We begin with a nanobody of 112 residues, set against a mostly helical surface of a methyl-accepting chemotaxis protein from Lactobacillaceae.

The target sequence: MKKNLMMVYGQTLSRTIADTEDVQKDLEPYYTKLKTAMDADKLSDLSDADFADIQSEFQDGTDRYLSYNDKLKKLQAPARFMGKHQTLKHAYDTYANACQTMTDSLNVKEHTVDTKKFAQAEADQNEAMDRIIRLIQTIMSTNA

The starting nanobody: EVQLVESGGGLVQAGGSLRLSCVASGIDIKSALMAWYRQPPGNERDWVATILGRYATYADSVKGRFTVSRDNAKNTLYLQMNSLEPEDTATYYCWDLVFGIWGQGTLVTVSS

The two are predicted to dock like this:
Amino acid sequence: MKKNLMMVYGQTLSRTIADTEDVQKDLEPYYTKLKTAMDADKLSDLSDADFADIQSEFQDGTDRYLSYNDKLKKLQAPARFMGKHQTLKHAYDTYANACQTMTDSLNVKEHTVDTKKFAQAEADQNEAMDRIIRLIQTIMSTNA
Amino acid sequence: EVQLVESGGGLVQAGGSLRLSCVASGIDIKSALMAWYRQPPGNERDWVATILGRYATYADSVKGRFTVSRDNAKNTLYLQMNSLEPEDTATYYCWDLVFGIWGQGTLVTVSS
């Protein structure tokens, strides 16, 4: 059975969100360990191995987001959604780059975090994800 | 074959509550883009709520009164409706973006 453009588009959007959530779940224990130590002003209590593992996992997660970003850039949207798709691509690009910025805020050698950069990246991720979800909801409601 | 089957509709007095169910087969709701819509008598279908992974969004008219959720083990999407008003009277449908599949609908009637 030949899939129409909207079906392929919807499948890719659904996969992207599911894959993004899988990365978020994989990173959660590392984020929690780092954030708890940051909030308690106890980054120095993290071992060399702990800090290196956190940075490595953050980079792995960022690389996964960047690969999904590339898939969205290549995705052909139905004509009626071309404008919304451009906005969606921009929002996801912002999300993925903010994740890279957060990863880059870690100094593994010194066991420090650029807390202003980290906080801004966290805010940018949250805002971008909210936009992503709202755009997909709009696309779903228009297609109905 | 993909199917969506809504249930739980009925007659309820204003201020009351109902929980609607949408049982899915042929798709895994864990990774699906799912929504609830409603069609008031003589009107077009209106969006009610969307669940997208862990994220839920709501139409302004139902925000704070309706809650969407799912049970992945039962492959079932839920709509909890509280503080029902006569304006909520409609046939309620669940919908899947990927396959474009609607259920048959379940009628909710809210009396004064």
């Amino acid at each position: 059975m030949k899939k129409n453009l909207m079906m392929v588009y919807g499948q890719t959007l659904s996969r992207t969100i599911a894959d993004t959530e899988d990365v978020q779940k994989d990173l959660e224990p590392y984020y929690t360990k780092l954030k708890t130590a940051m909030d308690a002003d106890k980054l120095s209590d993290l071992s060399d191995a702990d800090f290196a593992d956190i940075q490595s996992e953050f980079q792995d997660g960022t690389d996964r987001y960047l690969s999904y970003n590339d898939k969205l850039k290549k995705l052909q949207a139905p004509a009626r959604f071309m404008g919304k798709h451009q906005t969606l691509k921009h929002a996801y690009d912002t999300y993925a780059n903010a994740c890279q910025t957060m990863t880059d805020s870690l100094n593994v050698k010194e066991h420090t975090v650029d807390t202003k950069k980290f906080a801004q990246a966290e805010a940018d991720q949250n805002e971008a994800m909210d936009r992503i979800i709202r755009l997909i909801q709009t696309i779903m409601s228009t297609n109905a | 074959e993909v199917q969506l089957v809504e249930s739980g509709g009925g007659l309820v007095q204003a201020g009351g509550s109902l929980r609607l169910s949408c049982v899915a087969s042929g798709i895994d709701i864990k990774s699906a883009l799912m929504a609830w819509y409603r069609q008031p008598p003589g009107n077009e279908r209106d969006w009610v709520a969307t669940i997208l992974g862990r994220y839920a969004t709501y139409a302004d008219s139902v925000k704070g009164r309706f809650t969407v959720s799912r049970d992945n083990a039962k492959n079932t999407l839920y709509l909890q409706m509280n503080s029902l008003e006569p304006e909520d009277t409609a046939t309620y449908y669940c919908w899947d973006l990927v396959f474009g599949i609607w259920g048959q609908g379940t009628l909710v009637t809210v009396s004064s």

Residues are numbered sequentially along each chain, not by an antibody scheme. Every structure and outcome here comes from computation, not measurement.

The binder spans two stretches of the target, Met6 to Gln24 and Met129 to Ala144. CDR1 lies by target Ser14, CDR2 covers Ile17, Glu21, Ile133 and Ile136, and CDR3 rests on Met6, Gly10, Met140 and Asn143. Framework aromatics meet target Ala144. Each step is compared with the parent, the best design so far.

## Step 1: position 55

We change tyrosine 55 to phenylalanine in CDR2, where the tyrosine lies against target Met129 and Ile133. The predicted outcome is a decline in binding.

The new ring keeps Ile133 but trades Met129 for Glu21, and binder Tyr37 loses target Ala144. Only a hydroxyl is gone, so perhaps that group helps position the ring.

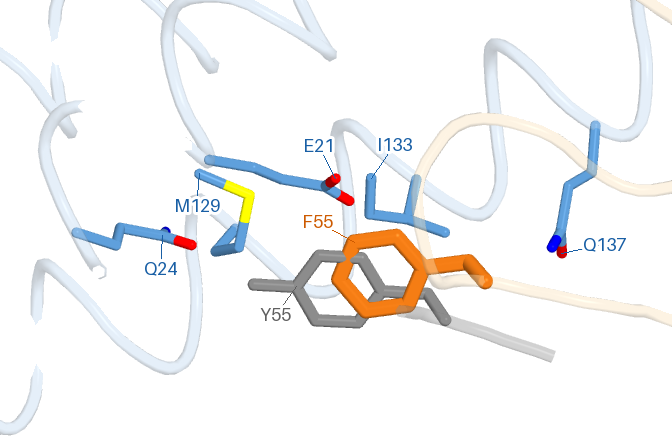
Tyrosine 55 to phenylalanine near target Glu21, Met129 and Ile133, with the old side chain gray, the new one orange and target residues blue. Throughout, dashed lines are the polar contacts of just the one model drawn; some don't hold up in repeat predictions, and the text doesn't count them.

## Step 2: positions 33 and 52

Next come leucine 33 to glycine in CDR1 and leucine 52 to valine in CDR2. Leu33 touches target Ser14, Ile136 and Met140; Leu52 touches Ile17, Ile133 and Ile136. Predicted affinity goes down.

The variant cannot be placed reliably. Trimming both leucines may remove too much hydrophobic contact from this parent.

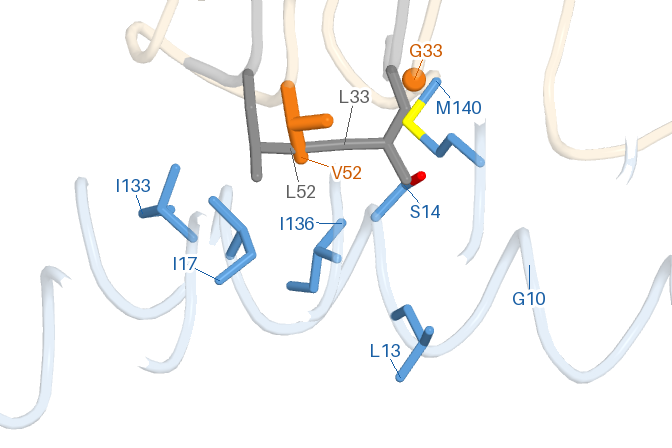
Leucine 33 to glycine and leucine 52 to valine, near target Ser14, Ile17, Ile136 and Met140.

## Step 3: positions 52 and 54

Now we try leucine 52 to serine and arginine 54 to tyrosine. Leu52 sits among the target's isoleucines, while Arg54 leans on target Glu21 and hydrogen-bonds to it through the backbone. Modelled affinity declines sharply.

No dependable pose emerges. Serine seems a poor partner for isoleucines, though either substitution could contribute.

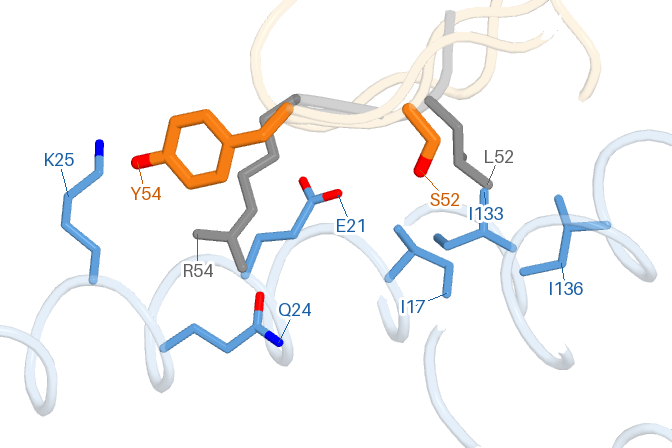
Leucine 52 to serine and arginine 54 to tyrosine, near target Ile17, Glu21, Ile133 and Ile136.

## Step 4: position 32

If we introduce alanine 32 to valine, at a CDR1 residue that only grazes target Ser14, we can expect looser binding.

The binder's placement becomes uncertain, and the contacts don't explain why. A branched side chain might disturb the loop.

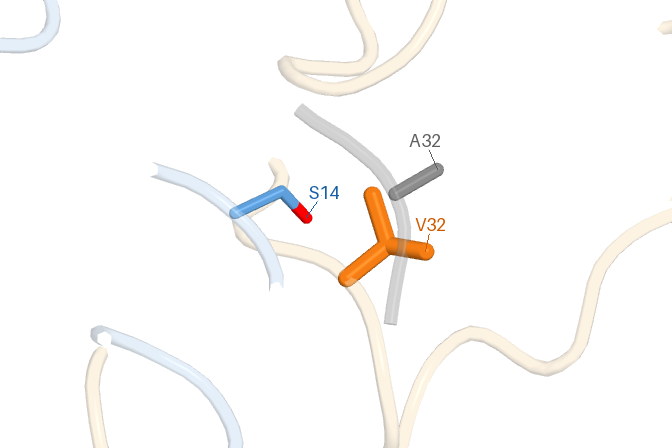
Alanine 32 to valine beside target Ser14.

## Step 5: position 53

Gly53, in CDR2, just brushes target Glu21. With glycine 53 to aspartate, the binder is predicted to hold the target far less firmly.

We have no trustworthy pose to inspect, but putting a carboxylate beside a glutamate plausibly causes repulsion.

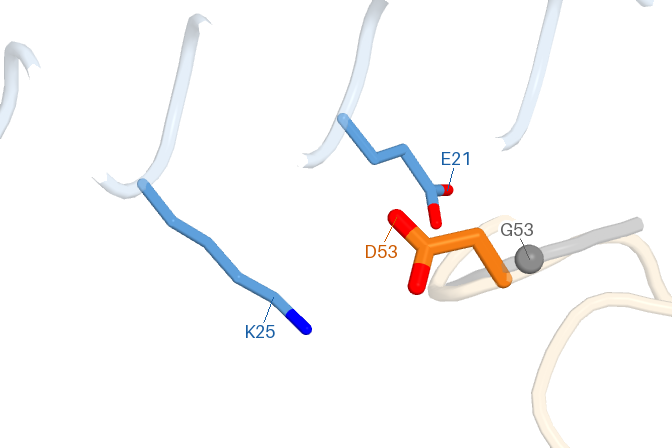
Glycine 53 to aspartate, laid onto the parent's pose, near target Glu21 and Lys25.

## Step 6: position 31

We change serine 31 to tyrosine in CDR1, where the serine's backbone hydrogen-bonds to target Ser14. The predicted outcome is an improvement.

That bond survives, and the ring settles against target Arg15 and Ala18, probably covering surface that serine cannot reach. Binder Thr50 and Tyr55 also gain hydrogen bonds to target Gln137 and Gln24, respectively. This variant becomes the parent.

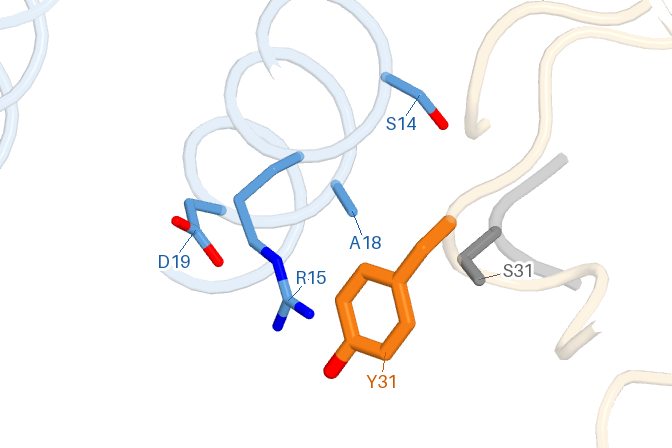
Serine 31 to tyrosine beside target Ser14, Arg15 and Ala18.

## Step 7: positions 97 and 98

In CDR3 we make leucine 97 to phenylalanine and valine 98 to alanine. Leu97 contacts target Met6, Met140 and Asn143; Val98 contacts Met7, Gly10 and Gln11. Predicted affinity goes up.

Phe97 keeps the leucine's partners and adds target Gly10, Phe81 and Ile139, while Ala98 gives up Met7. The ring likely fills this largely nonpolar hollow better, although we cannot separate the two effects. Both substitutions carry forward.

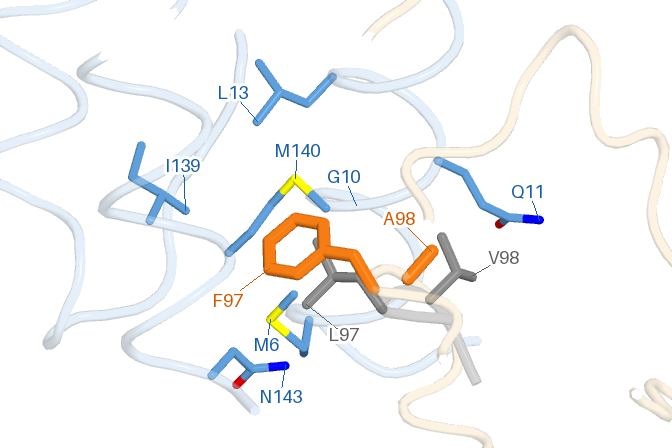
Leucine 97 to phenylalanine and valine 98 to alanine, among target Met6, Gly10, Gln11, Ile139 and Met140.

## Step 8: positions 31 and 55

Here we pair tyrosine 31 to threonine with tyrosine 55 to phenylalanine. Tyr31 rests on target Arg15 and Ala18, Tyr55 on Met129 and Ile133. Computed affinity declines.

Both replacements keep those partners, and Thr31 makes a backbone hydrogen bond to target Ser14, so the contacts offer little explanation. Phe55 already fared worse alone, which leaves threonine's share unclear.

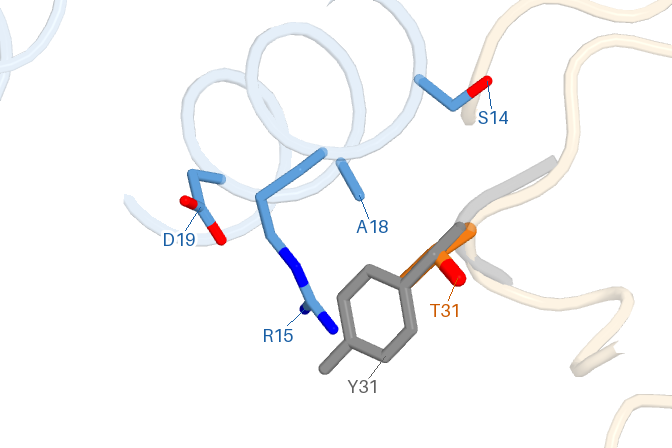
Tyrosine 31 to threonine beside target Ser14, Arg15 and Ala18.

## Step 9: positions 33 and 54

Leu33 now touches target Leu13, Ser14, Ile136 and Met140, and Arg54 hydrogen-bonds to Glu21 and Gln24. If we introduce leucine 33 to glycine and arginine 54 to serine, the prediction is tighter binding.

Gly33 keeps only a backbone hydrogen bond to target Ser14. Ser54 bonds to Glu21 through both backbone and side chain. Binder Leu52 gains target Ser14 and Ile17 while leaving Ile133, Phe97 gains Leu13, and Thr50 loses Gln137. The neighbours may be settling into the space Leu33 vacates. Gly33 was also part of the decline in step 2, so context seems to matter. This pair joins the parent.

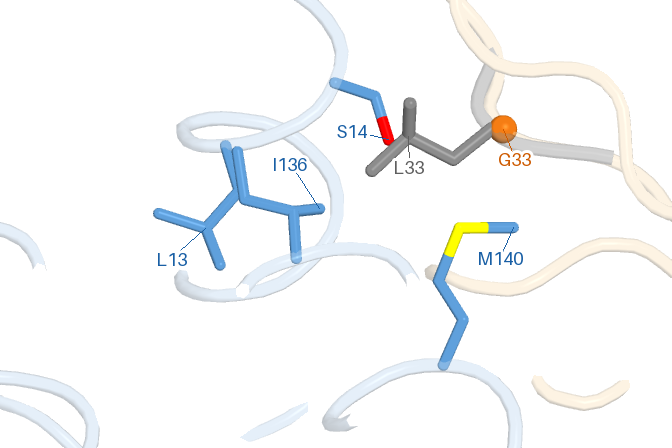
Leucine 33 to glycine near target Leu13, Ser14, Ile136 and Met140.

## Step 10: positions 34 and 98

Met34, in CDR1, hardly reaches target Met140, and Ala98 sits against Gly10 and Gln11. With methionine 34 to phenylalanine and alanine 98 to tyrosine, the binder is expected to hold less firmly.

Phe34 stays marginal, and Tyr98 keeps only Gln11. Binder Phe97 and Phe99 lose target Asn143 and Gln11, respectively, though Thr50 regains Gln137. The added bulk may displace CDR3.

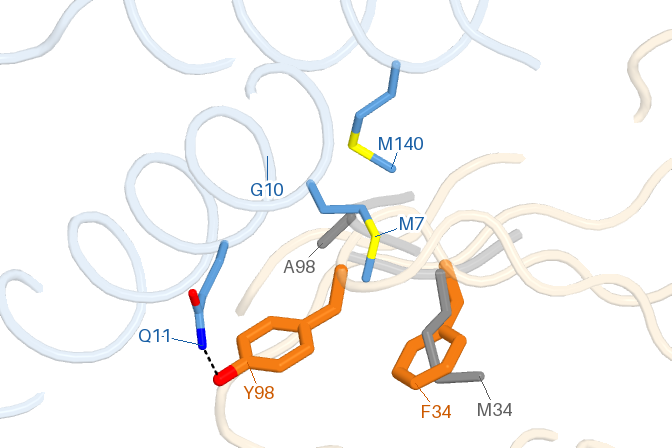
Methionine 34 to phenylalanine and alanine 98 to tyrosine, near target Gly10, Gln11 and Met140.

## Step 11: positions 53 and 57

We change glycine 53 to alanine and threonine 57 to lysine. Gly53 skims target Ile17 and Glu21, and Thr57 touches Gln137. The predicted outcome is essentially no change.

Ala53 meets Glu21, and Lys57 keeps Gln137. Binder Tyr55 gains a hydrogen bond to target Gln24, while Leu52 loses Ile136. Position 53 apparently accepts a methyl group more readily than an acid. We keep the parent.

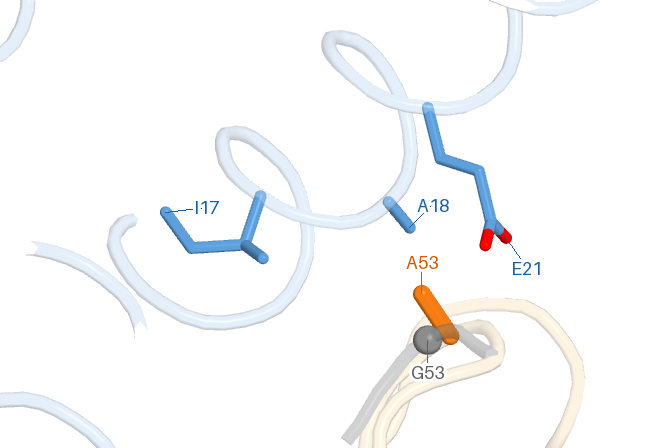
Glycine 53 to alanine near target Ile17, Ala18 and Glu21.

## Step 12: positions 52 and 101

Next are leucine 52 to aspartate and, in CDR3, isoleucine 101 to glutamate. Leu52 nestles against target Ser14, Ile17, Ile136 and Met140; Ile101 has no consistent partner. Predicted affinity goes down steeply.

The model finds no convincing placement. Burying a charge in a hydrophobic patch is the likely cost, though Glu101 may add to it.

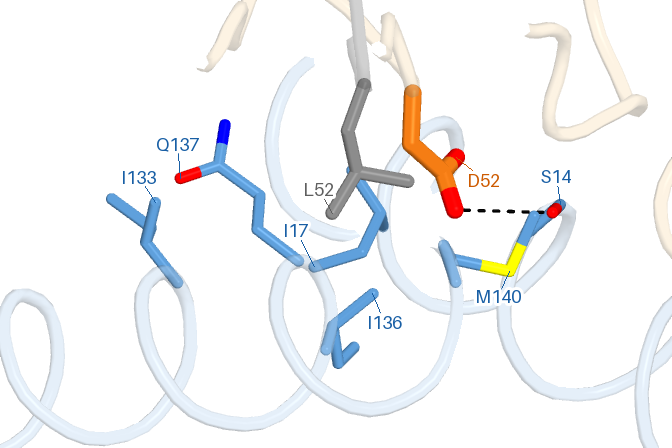
Leucine 52 to aspartate among target Ser14, Ile17, Ile136 and Met140.

## Step 13: positions 55 and 97

Now we take tyrosine 55 to histidine and phenylalanine 97 to tyrosine. Tyr55 contacts target Ile17, Glu21 and Ile133; Phe97 contacts Met6, Gly10, Leu13, Ile139, Met140 and Asn143. Modelled affinity holds about steady.

His55 keeps Ile133 and hydrogen-bonds to Glu21. Tyr97 loses Leu13 and Ile139 but bonds to the backbone of Gly10 and, through its own backbone, to Asn143. New polar contacts may offset lost packing. The parent stays.

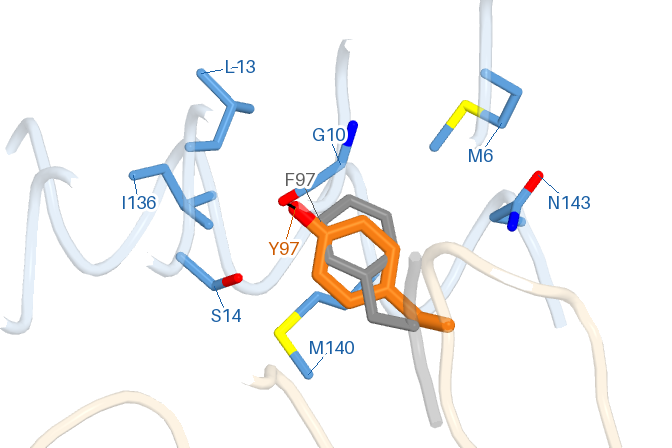
Phenylalanine 97 to tyrosine among target Met6, Gly10, Met140 and Asn143.

## Step 14: position 54

Ser54 grips target Glu21 with backbone and side chain. If we introduce serine 54 to tyrosine, we can expect looser binding.

The backbone bond remains, but the ring merely leans on Glu21. Losing the short hydroxyl's hydrogen bond probably accounts for the drop.

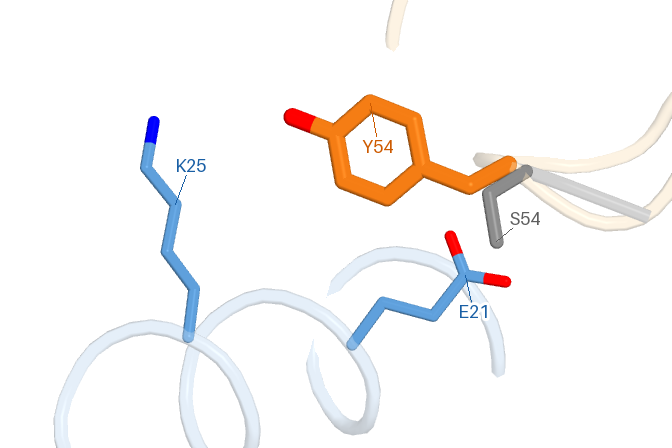
Serine 54 to tyrosine near target Glu21 and Lys25.

## Step 15: positions 52 and 53

Leu52 still contacts target Ser14, Ile17, Ile136 and Met140, and Gly53 lightly touches Ile17 and Glu21. With leucine 52 to valine and glycine 53 to alanine, the binder is predicted to hold about as firmly.

Val52 lets go of Ile136 and Met140, while Ala53 meets Ile17, Ala18 and Glu21, perhaps compensating. Gly33 with Val52, unfavorable in step 2, is tolerated in this setting. The parent is unchanged.

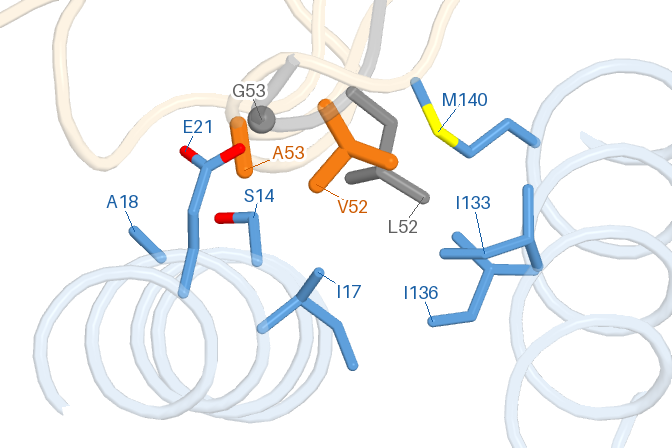
Leucine 52 to valine and glycine 53 to alanine, near target Ser14, Ile17, Ala18 and Glu21.

## Step 16: positions 52 and 97

We change leucine 52 to tyrosine and phenylalanine 97 to arginine. Both old residues reach target Met140, with Leu52 also against Ile17 and Phe97 against Leu13 and Ile139. The predicted outcome is a large decline.

Tyr52 leaves Ser14 and Ile17 and hydrogen-bonds to the backbone of target Gln137. Arg97 bonds to the backbone of Met140 but retains packing only with Met6 and Met140. Binder Trp95 loses target Met140 and Asn143, and Ala98 loses Gly10. Bulk at 52 and charge at 97 may both disrupt the fit.

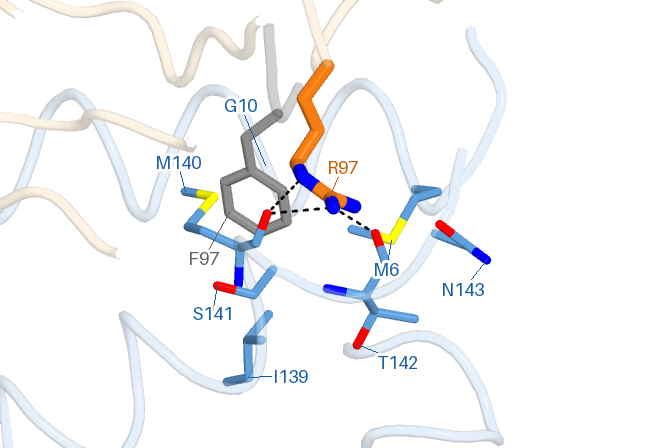
Phenylalanine 97 to arginine near target Met6, Gly10, Ile139 and Met140.

## What the target wants

The best design comes from step 9 and carries Tyr31, Gly33, Ser54, Phe97 and Ala98. Its interface is modelled with confidence, and its predicted binding is far better than at the start.

Its sequence: EVQLVESGGGLVQAGGSLRLSCVASGIDIKYAGMAWYRQPPGNERDWVATILGSYATYADSVKGRFTVSRDNAKNTLYLQMNSLEPEDTATYYCWDFAFGIWGQGTLVTVSS

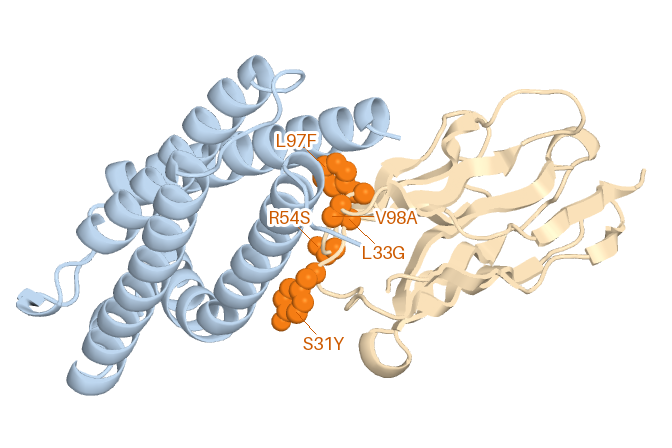
The final complex, with the target pale blue, the binder pale orange and side chains that differ from the start as orange spheres.

The predictions favor a hydrophobic center: leucine at binder position 52, against target Ile17, Ile136 and Met140, and an aromatic ring at 97, among Met6, Leu13, Ile139 and Met140. Binder Trp95, Tyr37 and Trp102, never varied here, gather around target Ala144.

Around that center they favor tyrosine at 31 over target Arg15 and Ala18, a ring with a polar group at 55, and small residues at 53 and 98. Glycine at 33 is favored together with serine at 54, which hydrogen-bonds to target Glu21. Binder Lys30 adds a salt bridge to target Asp22.

The predictions argue against aspartate at 53, valine at 32, tyrosine at 54 and phenylalanine at 55. They also caution against polar or charged side chains at 52, arginine at 97 and bulk at 98, though those appear only alongside other substitutions.